# Shaping a minibinder for a PRC-barrel protein

Our target was a PRC-barrel domain-containing protein from Xanthomonadales.

Target sequence: MSLTEQLDLKDGETLRVDSSRQTGPLANIDITNYSVLDARGDVVGKVEYTEDMAIKGFKVTHKAVRTDLEGKTVLQKFW

Starting binder: SALIQARARILILLIRLTIRVAREEGDERLAEGYEELLRNLIEYREEVRGEEDEERLREIVENLANVERDIVRFFARVRRRRRRRNSSNNQ

Co-folded model of the target and the binder:
């Protein structure tokens, strides 16, 4: 299931990549920060998306945290 | 399957290259991490040898694809790092 499917975006909302970084003991955790844009292109929120690849078995787990412009968490998903 | 075994073998060779490149970049901690990943992949290849269950095979393919993506991201990071160094040296 994709990040977009998990986020419950409204009609016309899109994601813009703001940054990404790697962390964890083997750079095996990827963190991407997005802005949520409305149909007019205005930022209405943020998403922090984390992919964590296990170094044994190689499964990737996902976490998405969407916040509003005041920094309040409005959605959090794990899969 | 023969395709899974061949893919795992290619990834093993790519991780060996990844380790060498990480050491060339001076990133010994990361090189040691990829050595651990290498050992785990070698073990995984033997664990999955002869698997025939269709659902299990799909999982194996996905897991190998995850390793490939990590390697691709590593080389992308090294390429960006080297380009930055070259740009600074042109001052």
């Amino acid at each position: 299931m994709s990040l977009t499917e998990q986020l419950d975006l409204k009609d016309g909302e899109t994601l813009r990549v703001d940054s990404s970084r790697q962390t964890g003991p083997l750079a095996n955790i990827d963190i991407t920060n997005y802005s949520v844009l409305d149909a007019r292109g205005d930022v209405v929120g943020k998403v922090e998306y984390t992919e964590d690849m296990a170094i044994k078995g190689f499964k990737v787990t996902h976490k998405a945290v969407r916040t509003d412009l005041e920094g309040k968490t409005v959605l959090q998903k794990f899969w | 399957s023969a395709l899974i075994q061949a893919r795992a073998r290619i990834l093993i060779l790519l991780i060996r290259l990844t380790i060498r490149v990480a050491r060339e970049e001076g990133d010994e901690r990361l090189a040691e991490g990829y050595e651990e990943l290498l050992r785990n992949l070698i073990e995984y290849r033997e664990e999955v040898r002869g698997e025939e269950d269709e659902e299990r095979l799909r999982e194996i393919v996905e897991n190998l694809a995850n390793v490939e993506r990590d390697i691709v991201r590593f080389f992308a990071r090294v390429r960006r790092r080297r380009r930055r160094r070259n740009s600074s040296n042109n001052q």

Every structure and binding outcome here was predicted by computation, and none was measured.

## Around the target's F58

The first candidate carried Y44→M/R69→P/R77→Y. The binder's Y44 had rested against the target's F58, while R69 grazed target V60 and R77 grazed target Q22 and A27. Predicted binding deteriorated sharply versus the starting design. No reliable bound arrangement emerged. Proline may have disrupted helix 3, but we could not single out any one edit.

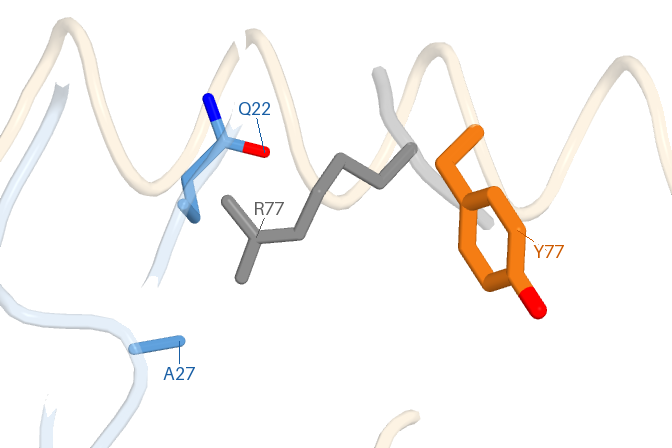
R77→Y laid onto the earlier design's pose, with the old side chain gray, the new one orange, and target Q22 and A27 blue. Dashes in these pictures mark polar contacts in a single prediction; the description keeps to bonds found in a majority of the models.

Next came Y44→I alone, replacing that same ring beside target F58. In this variant, the modelled interaction was greatly weakened. The binder could not be placed with confidence. Perhaps branched isoleucine was a poor substitute for a flat ring on this part of helix 2.

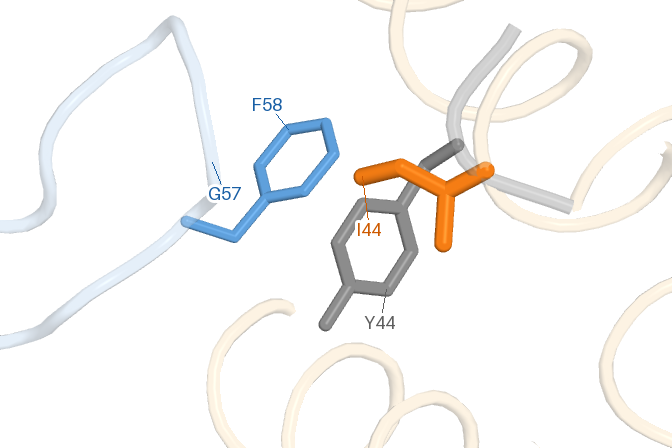
Y44→I beside target G57 and F58.

Then we had L37→F/R45→K. The binder's L37 had touched target I55 and F58, whereas R45 had no lasting contact. The pair rendered the binder more potent in predicted binding, and this became the working design. F37 kept both neighbours and also reached target L26 and M53, although binder R73 stopped packing against target D30. K45 stayed out of contact. A larger ring spanning the hydrophobic patch seemed the likely explanation, but neither edit was tested alone.

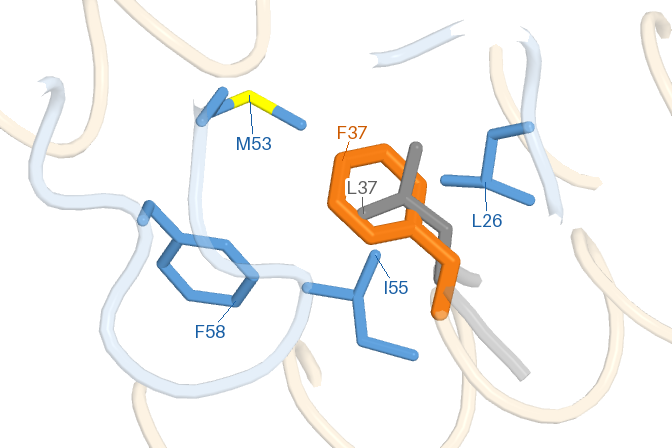
L37→F among target L26, M53, I55 and F58.

## The loop at the target's I55 and K56

N40→T replaced an asparagine that had hydrogen-bonded to the backbone of target I55 and leaned on K56 and F58. Predicted binding strength seemed far lower than for the working design. There was no dependable pose to inspect. Threonine branches close to the backbone, which may have suited this helical position badly.

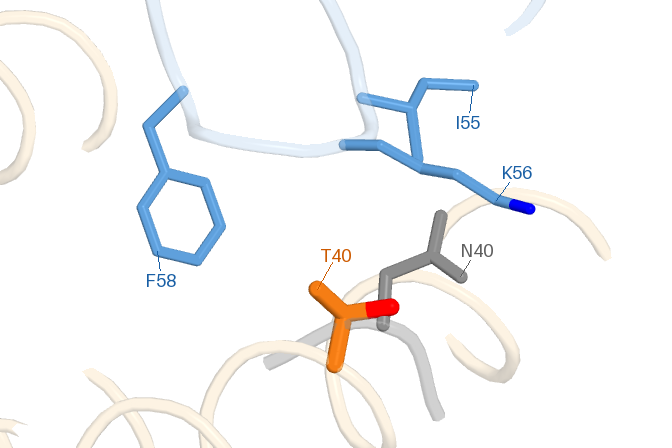
N40→T near target I55, K56 and F58.

What about N40→E, facing those same target residues? This candidate was computed to bind much more weakly than the working design. Glutamate touched all three and formed a salt bridge with target K56, but made no backbone hydrogen bond. Plausibly, holding a negative charge near the loop's backbone oxygens cost more than the salt bridge returned.

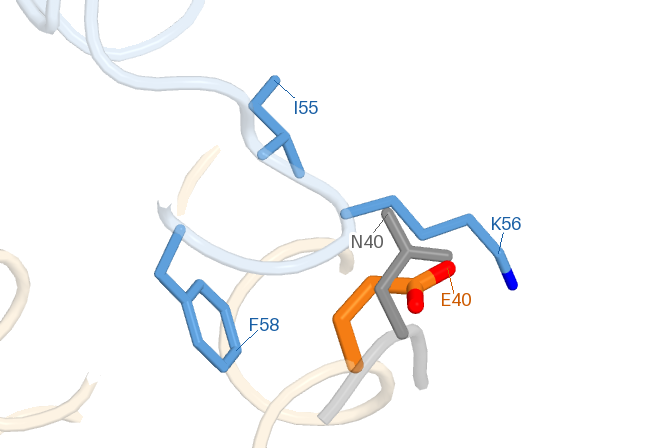
N40→E with target I55, K56 and F58.

## The target's strands and the P25 loop

L30→M/D70→L/R73→K involved both contacting helices. Binder L30 had touched target L26, D70 had lain against target M53, and R73 had formed a salt bridge with target D30. The prediction was for tighter binding than the working design, so all three edits were carried forward.

M30 still met target L26, L70 covered target N28 as well as M53, and K73 kept the salt bridge while packing against D30. Binder E36 eased away from target I55. Replacing a charge beside methionine with a hydrophobic side chain made chemical sense, though its share of the gain remained unknown.

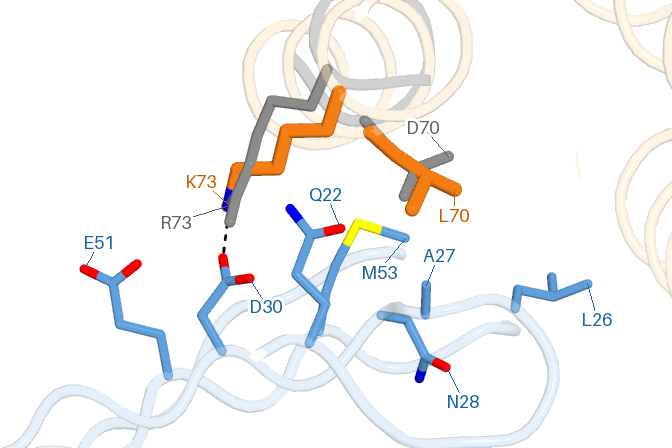
D70→L/R73→K with target residues including N28, D30 and M53.

N66→P changed a helix 3 residue that had touched target M53 and V60 and hydrogen-bonded to the backbone of F58. Computed binding fell steeply versus the working design. Proline kept the packing but lost the bond, and binder N63 lost its hold on target G57 and F58. New contacts appeared from binder Y34 and E43. Proline cannot donate a hydrogen bond, and it may also have distorted the helix.

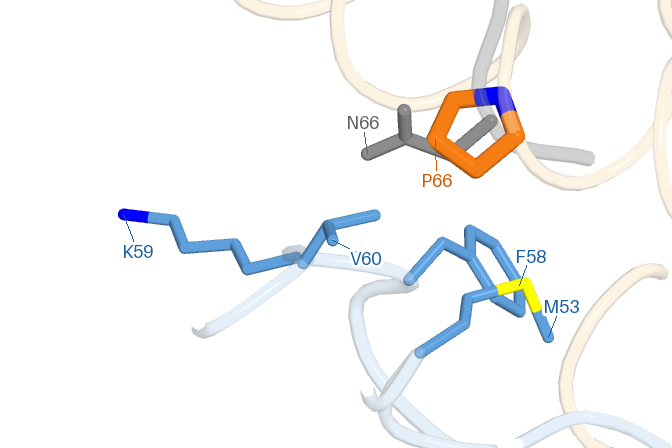
N66→P beside target M53, F58, K59 and V60.

G33→N added a side chain on helix 2, where glycine had only brushed target L26. In this variant the predicted interaction was strengthened, and N33 joined the working design. The asparagine settled against target P25 and hydrogen-bonded to its backbone, while binder L70 gained contact with target L26. Here the credit belonged to a single edit, which probably helped by securing the edge of that loop.

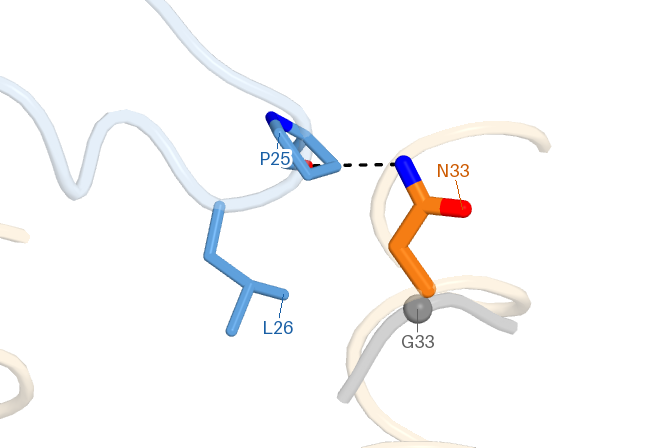
G33→N next to target P25 and L26.

The next candidate was N33→Y/Y34→W/N63→Y. Binder N33 had held target P25, Y34 had touched target L26, and N63 had bonded to the backbone of target G57 while contacting F58. The edits rendered the binder far less potent in modelled binding.

All three rings found partners on the target: Y33 met P25 and L26, W34 met L26, and Y63 met F58 and K59. Yet both backbone hydrogen bonds vanished, as did one between binder R77 and target Q22. Extra bulk apparently could not replace those polar contacts.

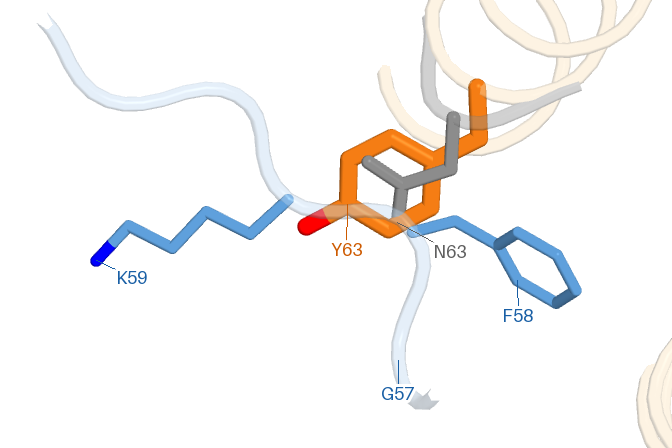
N63→Y near target G57, F58 and K59.

## Helix 2 along the target's K56 and F58

N40→H brought us back to the asparagine bonded to target I55 and resting on K56 and F58. Predicted binding strength seemed level with the working design, which kept N40. Histidine touched target I55 and K56, without the hydrogen bond or the F58 contact. So that bond looked dispensable, at least in this background, and its loss alone was a doubtful explanation for the threonine and glutamate results.

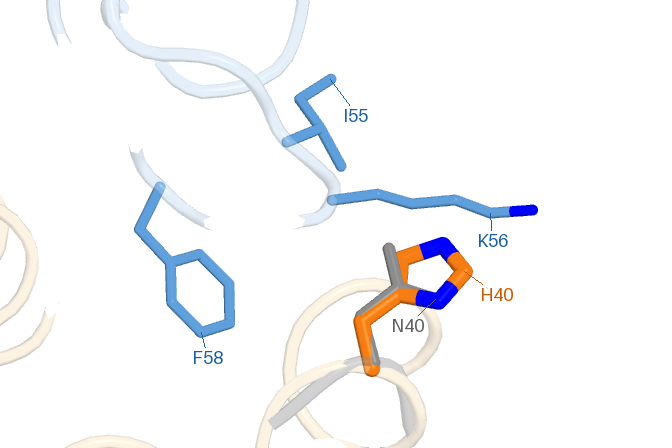
N40→H facing target I55, K56 and F58.

Y44→H exchanged the ring lying against target F58. This candidate was computed to bind about as strongly as the working design, and Y44 stayed. Histidine maintained the contact, while binder N63 gained target K59 and binder N40 lost target F58. Set beside the earlier isoleucine, this suggested that a flat aromatic ring mattered more than tyrosine itself.

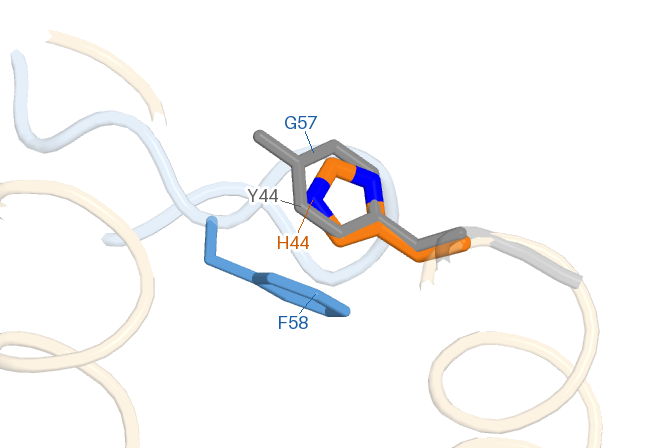
Y44→H alongside target G57 and F58.

E43→R reversed the charge of a residue that had only skimmed target K56. The variant was expected to bind about as tightly as the working design, and it was not adopted. Arginine made no persistent contact, so this position probably lay too far out for its charge to matter much.

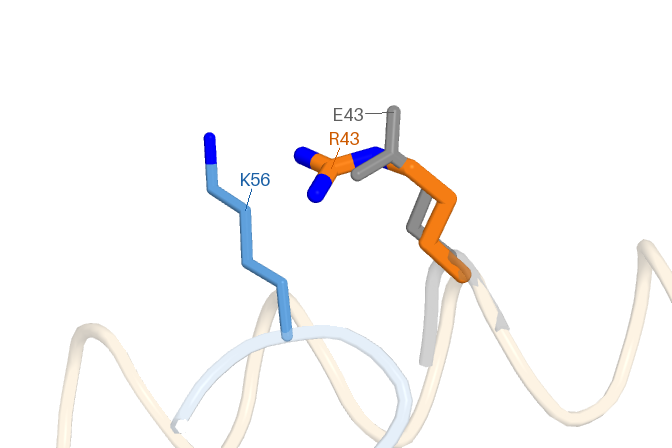
E43→R with target K56.

## The patch around the target's M53

Then came E36→V/F37→M/N66→L. Binder E36 had grazed target I55, F37 had spanned target L26, M53, I55 and F58, and N66 had bonded to the target's F58 backbone beside M53 and V60. Predicted binding deteriorated greatly versus the working design.

V36 had no stable partner, and M37 reached only target L26 and F58. L66 kept its packing but lost the hydrogen bond. Either reduced coverage of the patch or the missing bond could have been responsible, and possibly both were.

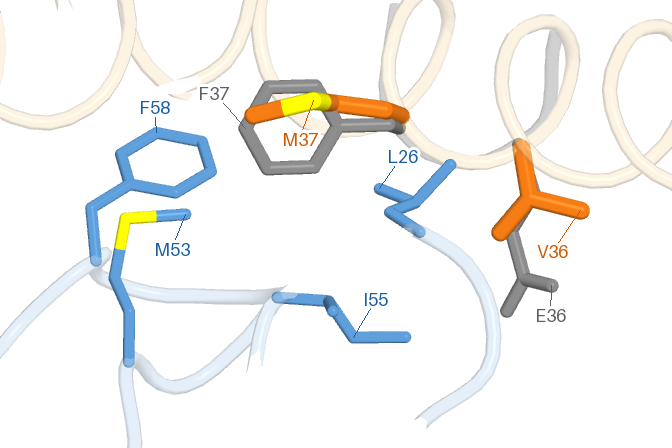
E36→V/F37→M among target L26, M53, I55 and F58.

L70→R/K73→A replaced the leucine lying across target L26, N28 and M53, and the lysine paired with target D30. The computed interaction was severely weakened. R70 took over the salt bridge, bonded to the backbone of target A27 and still touched N28 and M53, but lost L26. A73 scarcely reached target Q22. Binder F37 also lost target I55, and R77 its bond to target Q22. The new polar contacts may not have repaid putting a charge at the hydrophobic patch and removing the lysine.

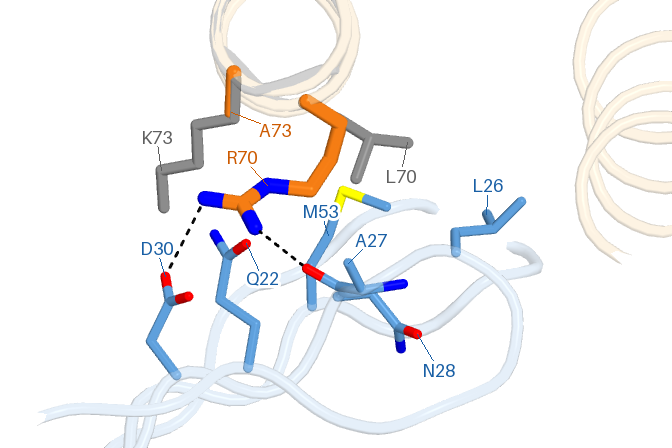
L70→R/K73→A with target Q22, L26, A27, N28, D30 and M53.

## The target loops facing helix 2

N33→Y/L41→Y altered the asparagine bonded to target P25 and a leucine touching target F58. The pair left the binder far less potent in predicted binding. Y33 lay against target P25 and L26 without the hydrogen bond. Y41 still met target F58, but binder N40 no longer did. Crowding there may have compounded the loss of the bond.

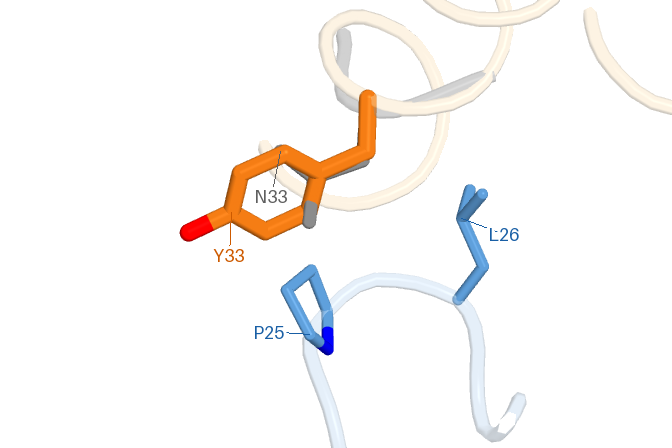
N33→Y beside target P25 and L26.

N33→F changed only that partner of target P25. Modelled binding strength seemed lower than for the working design. Like tyrosine, phenylalanine touched target P25 and L26 but made no backbone bond. Together with the original glycine, this pointed to hydrogen bonding as asparagine's likely advantage.

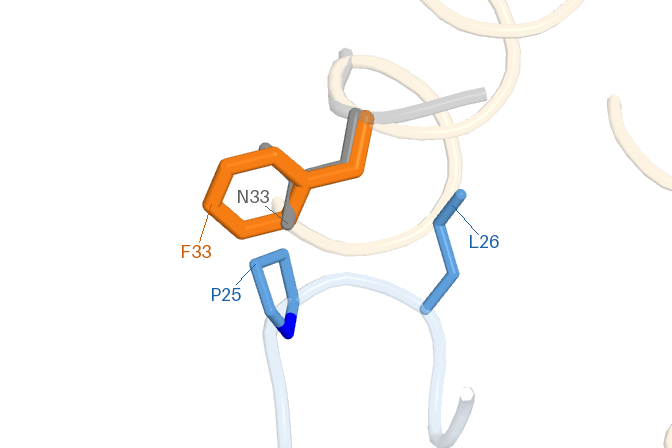
N33→F against target P25 and L26.

With N40→L/E43→D, the old asparagine had bonded to target I55 and touched K56 and F58, while the glutamate had hardly reached target K56. This candidate was predicted to bind about as strongly as the working design, which stayed unchanged. L40 rested on target I55 and K56, and D43 made no regular contact. Like asparagine and neutral histidine, leucine lacks both a charge and a branch next to the backbone, which might explain the tolerance.

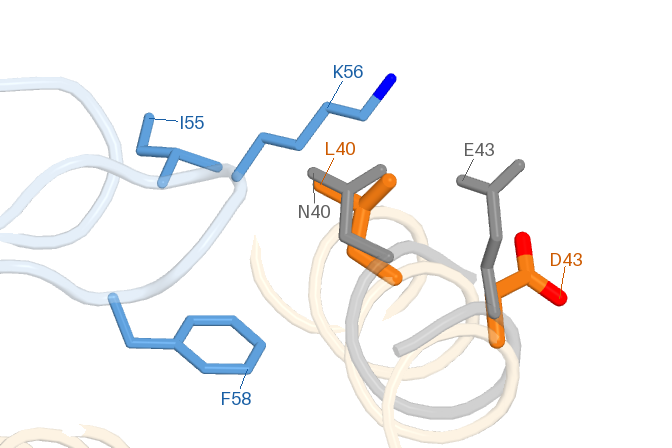
N40→L/E43→D near target I55, K56 and F58.

E36→R reversed a charge that had sat just within reach of target I55. We were left expecting binding about as tight as the working design's, and E36 was retained. Arginine found no consistent partner, suggesting another peripheral position.

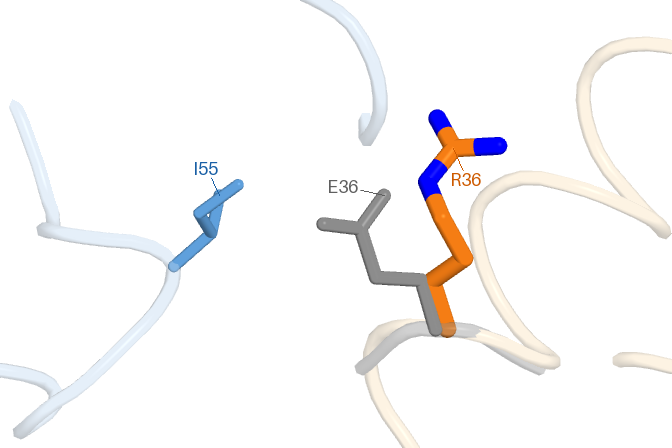
E36→R with target I55.

## The whole interface

The best design overall carried L30→M/G33→N/L37→F/R45→K/D70→L/R73→K. It was predicted to bind far better than the start, with a confidently modelled interface.

Final binder: SALIQARARILILLIRLTIRVAREEGDERMAENYEEFLRNLIEYKEEVRGEEDEERLREIVENLANVERLIVKFFARVRRRRRRRNSSNNQ

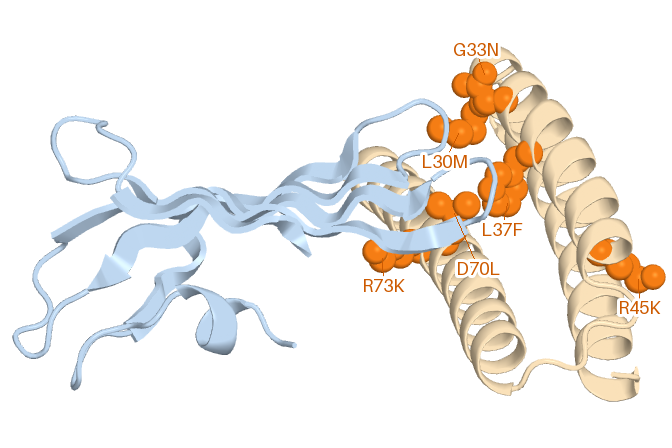
The final complex, with the target pale blue, the binder pale orange, and side chains that differ from the start as orange spheres.

So what did this target want? The predictions favored a hydrophobic centre, with binder F37 and L70 over target L26 and M53, although both arrived alongside other edits. Binder M30 and Y34 added cover on target L26, while L41, V67 and a ring at 44, tyrosine or histidine, surrounded target F58.

Around that centre, they favored small hydrogen-bonding side chains: binder N33, N63 and N66 met the target backbone at P25, G57 and F58, with the clearest evidence for N33. Binder K73 supplied a positive partner for target D30, and R77 bonded to target Q22. Binder position 40 accepted asparagine, histidine or leucine, and positions 36 and 43 tolerated charge reversal.

The predictions argued against threonine or glutamate at 40, isoleucine at 44 and aromatic rings at 33. They also disfavored candidates that put proline in helix 3, moved the positive charge from 73 to 70, or traded the backbone bonds at 63 and 66 for packing alone.